Mutating a nanobody against a Clostridioides difficile response regulator

The target was a two-component response regulator from Clostridioides difficile, possibly just one domain of it: MAFRVKAHLRRLSYFSDAQNESKNLNNNEEKIISFGPYILNESRAELIKDGKSIGLSAKELKILSLFAHNQNQIISKEKLWDKVWGEDYVGFDNTIMVHIRKIREKLEDNPSKPEYILTIKGLGYKLAVKED

The starting nanobody, numbered sequentially along its chain, was: QVQLVESGGGLVQPGGSLRLSCAASGFGSNVLEESWVRQAPGEGFEWVSSILSGGTIYDGDSAKGRFTTSRDDAKNTLYLQMSNLQPEDTGVYYCATLRLIGKNYLRLSWGQGTQVTVSS

Computed backbone of the complex, before any changes:
Amino acid sequence: MAFRVKAHLRRLSYFSDAQNESKNLNNNEEKIISFGPYILNESRAELIKDGKSIGLSAKELKILSLFAHNQNQIISKEKLWDKVWGEDYVGFDNTIMVHIRKIREKLEDNPSKPEYILTIKGLGYKLAVKED
Amino acid sequence: QVQLVESGGGLVQPGGSLRLSCAASGFGSNVLEESWVRQAPGEGFEWVSSILSGGTIYDGDSAKGRFTTSRDDAKNTLYLQMSNLQPEDTGVYYCATLRLIGKNYLRLSWGQGTQVTVSS
């Protein structure tokens, strides 16, 4: 089982936080995607790193979700902009770079030398994970 | 589409036994892990035990020596046999499943819970 996150169900903060924060606990279900040693809880906009929950902004969630659903694929700046922002009036290069930095600060052990969210010069960005 | 229904809770005296059941429907062989978790009044959730898709069982500290987790694959039902219950075991018991929906995409689901109360 290549992605078996050891003990992620054993760290059941997902249940408690989701039910406590949602006054309408009506579907008892959460959308989760794993990449490497990390878990993205899309329902709660949280990154689970080393057993700890780290909150994500709406844009950070959209970006990280896009990468997590397209692991090991290069996502161009144009595609990233289109999927996350989709608007005509926002300068996109600087905005993309700022959000990538914010995600790296939350995800990477060393944001200056990222291991997961990589810049692919001339092409875009990639969430790189080992394929076991 | 996935439905989990816990049952078998009740009031017992210290030292007593209960068998909890979790009837599951709406999914097939894509279940990676099934778990029992509990929540005592005014407290956070505590993991009790898990059974993996391959049959391996992991017990939390509260379950070792007292609780036995098992599964009837034909009925798609998870069981928790609890013995030597103590007041500290009081709480709502939930079953939860982790399913693989696509490559790396997971779905965590849980039921409404069943109340276990241990008091004299």

Every structure and every change in binding described here was predicted by computation, and none was measured.

The first round tried N104T in the binder's CDR3. The starting design could not be placed reliably on the target, so N104 had no known partners. Predicted affinity decreased. The variant could not be placed either, leaving no contacts to explain why.

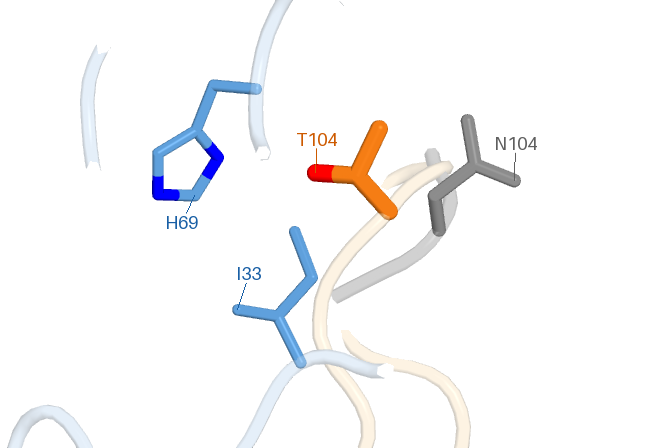
N104T near target I33 and H69, with the old binder laid onto the new pose, the old side chain gray, the new one orange and target residues blue. Here and below, any dashes link polar atoms that lie close in one sampled model; the discussion ignores those that don't recur across predictions.

Round two went back to the start for S53D+Y105W+R107Y, spanning CDR2 and CDR3, again at residues with unknown contacts. It scored below the parent sequence. The binder's position remained uncertain, and no single mutation could be blamed.

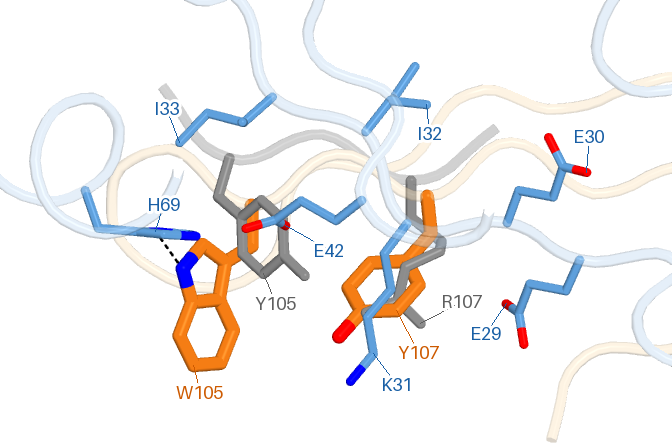
Y105W+R107Y near target E29 through I33, E42 and H69.

In round three, L100I moved the branch point of a CDR3 side chain whose partners were likewise unknown. The mutation was predicted to be harmless, but no help. No convincing binding mode emerged, and the starting design remained the parent sequence.

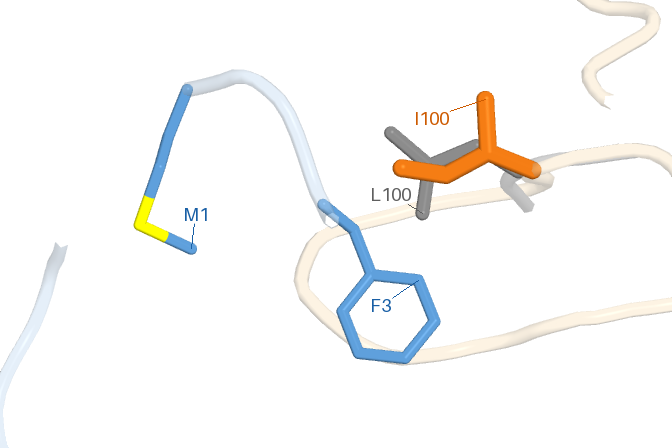
L100I near target M1 and F3.

Round four tried S35K in CDR1, replacing a small serine, also without assignable contacts, with a long, positive lysine. Predicted affinity increased sharply, and this became the parent sequence. The binder now settled into a definite position, with its K35 against target Y14. Lysine's hydrocarbon stem can lie along an aromatic ring, and in this sequence the extra reach may have helped seat the binder.

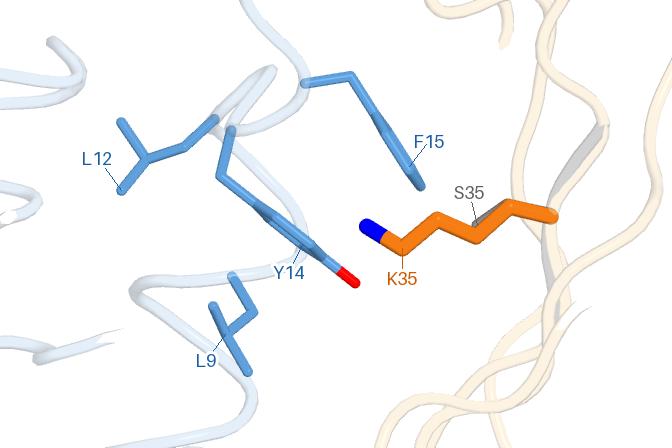
S35K near target L9, L12, Y14 and F15, with the old binder laid onto the new pose.

Round five brought Y105R+L108Y in CDR3. Binder Y105 had rested against target I33 and H69, hydrogen bonding to the histidine. Binder L108 had touched target Y14 and E30, with a backbone hydrogen bond to the latter. The modelled interface deteriorated badly, and the pair was dropped. The binder no longer had a reliable placement. A positive arginine may have suited the site beside I33 and H69 poorly, but this round could not separate the mutations.

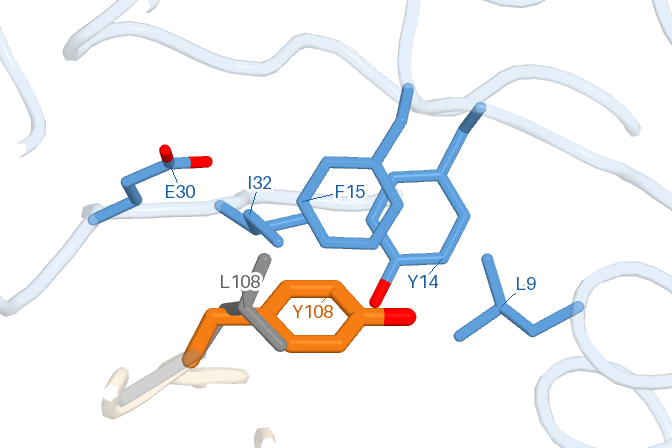
L108Y near target L9, Y14, F15, E30 and I32, with the variant laid onto the earlier design's pose.

Round six tested K103G+Y105H+L106Y. Binder K103 had no lasting contact, Y105 sat against target I33 and H69, and binder L106 touched target V5 and I32, pairing its backbone with I32. Predicted affinity stayed about level, so the parent sequence was kept. Binder H105 held on to I33 but lost H69, while Y106 preserved the leucine's contacts. Elsewhere, binder L108 gained target I32, and binder N104 lost a hydrogen bond to target S34. Gains and losses may have cancelled.

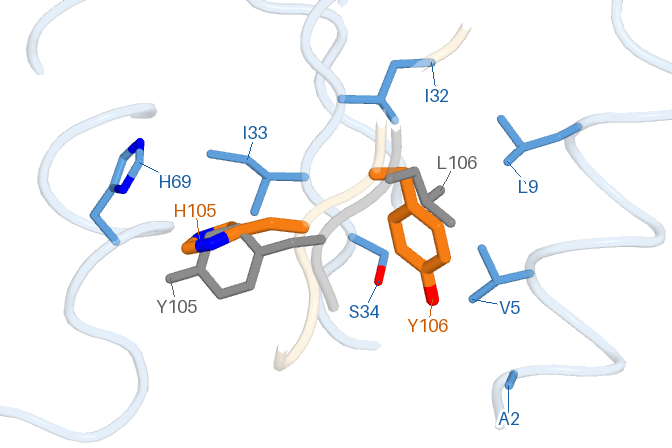
Y105H+L106Y near target V5, I32, I33 and H69.

For round seven, the mutations were K35F+L100F+R107L. Binder K35 had leaned on target Y14, binder L100 had no steady partner, and binder R107 had lain against target E29 and K31. The variant scored about the same as the parent sequence and was set aside. The binder shifted, its F35 meeting target L9, its F100 meeting M1 and its L107 keeping only E29. Binder Y105 gained target K31 and I32 and moved its hydrogen bond from H69 to E42, while binder N104 loosened its hold on S34. This looked like an exchange of comparable contacts.

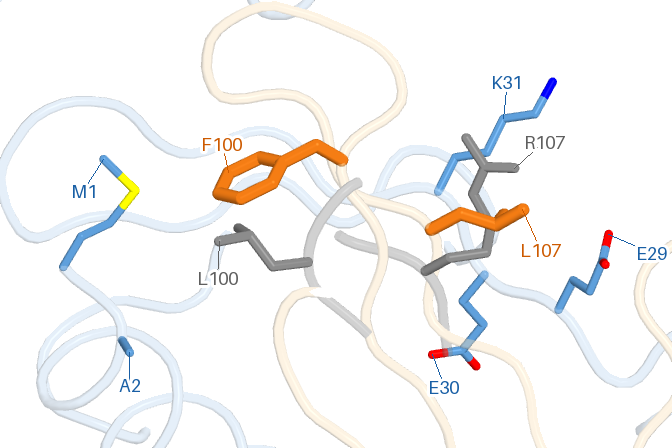
L100F+R107L near target M1, A2, E29, E30 and K31.

Round eight combined Y105E+L106Y, replacing the tyrosine that touched target I33 and H69 and the leucine that touched target V5 and I32. The pair was predicted to boost binding and was carried forward. Binder E105 kept the packing and the hydrogen bond to H69. Binder Y106 retained I32, including the backbone pairing, but lost V5, and binder L108 gained I32. Since L106Y had also appeared in round six, glutamate plausibly suited H69 better than histidine had, being a good hydrogen bond acceptor. That round also carried K103G, however, so the comparison was imperfect.

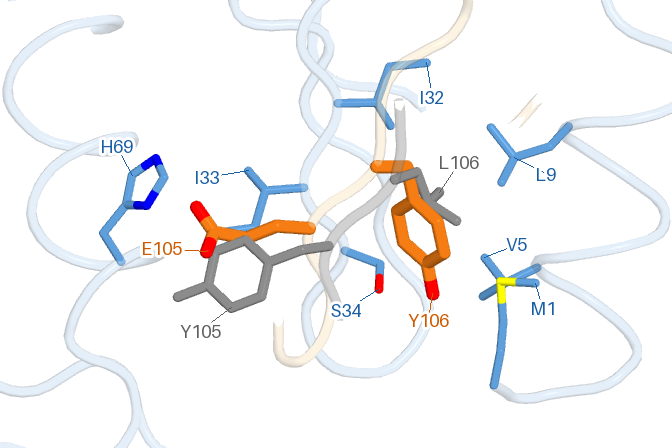
Y105E+L106Y near target V5, I32, I33, S34 and H69.

Next, round nine introduced S50G+N104D+R107L. Binder S50 had touched target R10. Binder N104 had engaged target S34 through packing, backbone pairing and further hydrogen bonding, and binder R107 had sat against the similarly charged target K31. Predicted affinity decreased, and the set was discarded. Binder G50 lost R10, D104 kept only the backbone pairing, and L107 still touched K31. The losses at R10 and S34 probably outweighed any relief from charge repulsion.

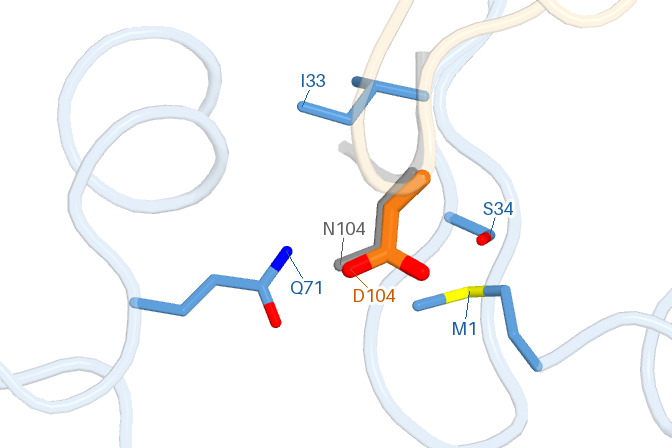
N104D near target M1, I33, S34 and Q71.

Round ten made S53G, at a CDR2 serine with no persistent target contact. Predicted binding was essentially unchanged, and the parent sequence stood. Glycine made no contact either, although the binder shifted, its E33 and Y58 losing their packing against target R10 and its W47 leaving target R11. The contacts did not explain why this cost so little.

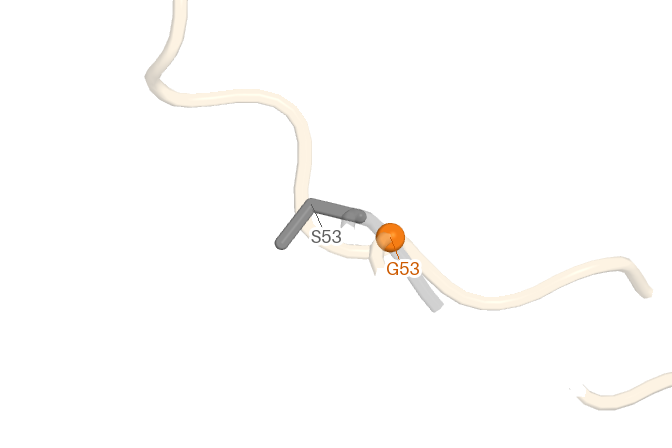
S53G, with no target residue close enough to be drawn.

Round eleven turned to CDR1 with L32I, where the leucine had not engaged the target. This was predicted to be neutral and was not kept. Isoleucine also stayed out of contact, so the target presumably had little way of telling them apart.

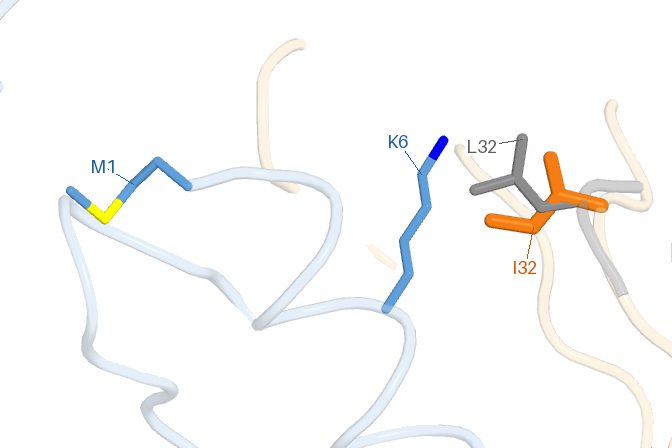
L32I near target M1 and K6.

In round twelve, Y106V replaced the binder tyrosine that lay against target I32 and paired with its backbone. The variant scored far below the parent sequence. Valine kept those interactions and added target F3, but the binder moved. Its L108 gained target F15, its L98 lost target L9, and hydrogen bonds from binder N104 to target S34 and binder E105 to target H69 disappeared. Leucine and tyrosine had both been accommodated here, so the short, beta-branched valine may have seated the loop differently, at its neighbours' expense.

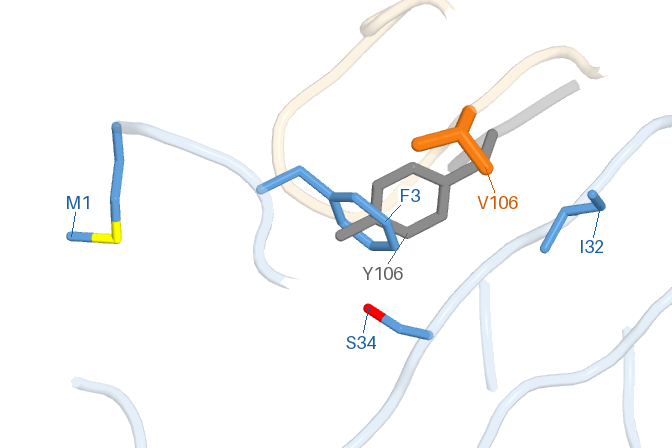
Y106V near target M1, F3, I32 and S34.

Round thirteen applied V31I+K35S+L108Y to the design from round eight. Binder V31 had no regular partner, and K35 by then hydrogen bonded to the backbone of target L9. Binder L108 touched target Y14, E30 and I32 and paired with the E30 backbone. The modelled interface improved, giving a new parent sequence. Binder I31 and S35 made no lasting contacts, while Y108 kept the backbone pairing and rested against L9. Binder L98 gained target V5 and K6, binder E33 moved its packing from target R10 to K6, and binder W47 lost R11.

A better fit along the target's first helix may have been responsible, though no mutation could take the credit alone. The lysine that helped in round four was dispensable in this setting. And because L108Y was tolerated here, suspicion for round five fell more on Y105R, although the backgrounds differed.

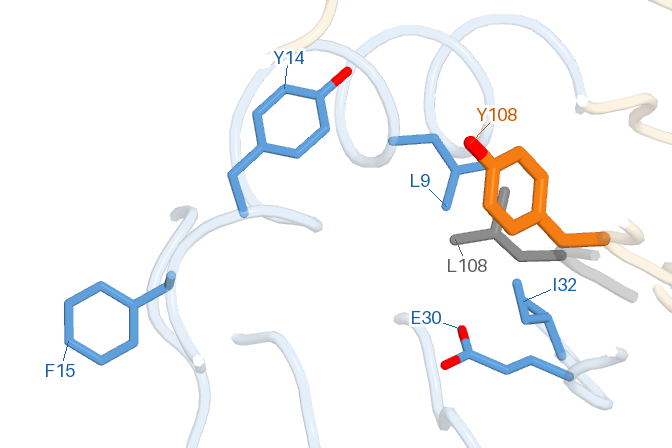
L108Y near target L9, Y14, F15, E30 and I32.

Round fourteen tried L52S in CDR2, where the leucine only grazed target K6 and R10. The mutation was predicted to be helpful and was kept. Serine brushed the same residues just as lightly, so the contacts offered no clear explanation. Perhaps a small polar group suited this charged edge better than a poorly buried hydrophobic one.

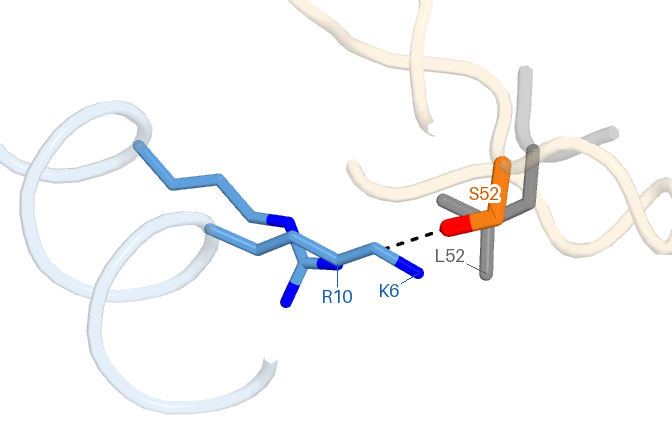
L52S near target K6 and R10.

Round fifteen tested S50L nearby, at a serine now in only faint contact with target R10. It was predicted to diminish binding and was dropped. Leucine did press against R10, and binder F45 gained target S16, but binder W47 and Y58 both lost R10. The bulkier side chain seemed to displace more useful aromatic partners of that arginine.

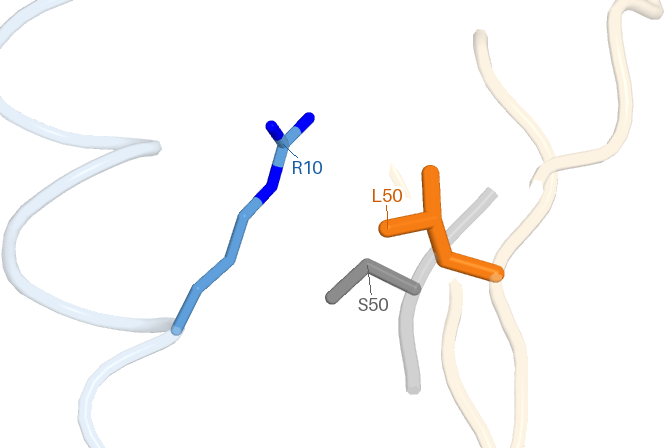
S50L near target R10.

The best design was therefore the one from round fourteen, whose predicted binding was far above that of the start, with a confidently modelled interface. With position 35 back at serine, it carried V31I+L52S+Y105E+L106Y+L108Y: QVQLVESGGGLVQPGGSLRLSCAASGFGSNILEESWVRQAPGEGFEWVSSISSGGTIYDGDSAKGRFTTSRDDAKNTLYLQMSNLQPEDTGVYYCATLRLIGKNEYRYSWGQGTQVTVSS

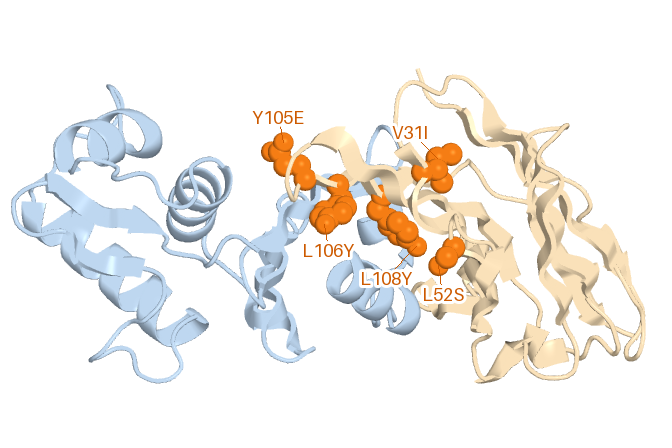
The whole final complex, with the target pale blue, the binder pale orange and the side chains that differ from the start as orange spheres.

So what did this target want from a binder? The predictions favored a CDR3 running alongside the target's strand, with binder N104, Y106, Y108 and framework W110 pairing backbones with target S34, I32, E30 and N28, respectively. They favored asparagine at 104, a side chain at 105 that could lie on I33 and hydrogen bond to H69, as glutamate did, and large residues at 106 and 108. Together with binder L98, those tyrosines covered target V5 and L9.

Around that core, the favored model placed binder F45 against target Y14 and surrounded target R10 with the binder's acidic E33 and aromatic W47 and Y58, leaving small serines at 50 and 52. Salt bridges joined binder R99 and R107 to target E29, and binder K103 to target E131. The predictions argued against valine at 106, threonine at 104 and leucine at 50. Less firmly, because they came only in combinations, they also discouraged arginine at 105, aspartate at 104 and glycine at 50.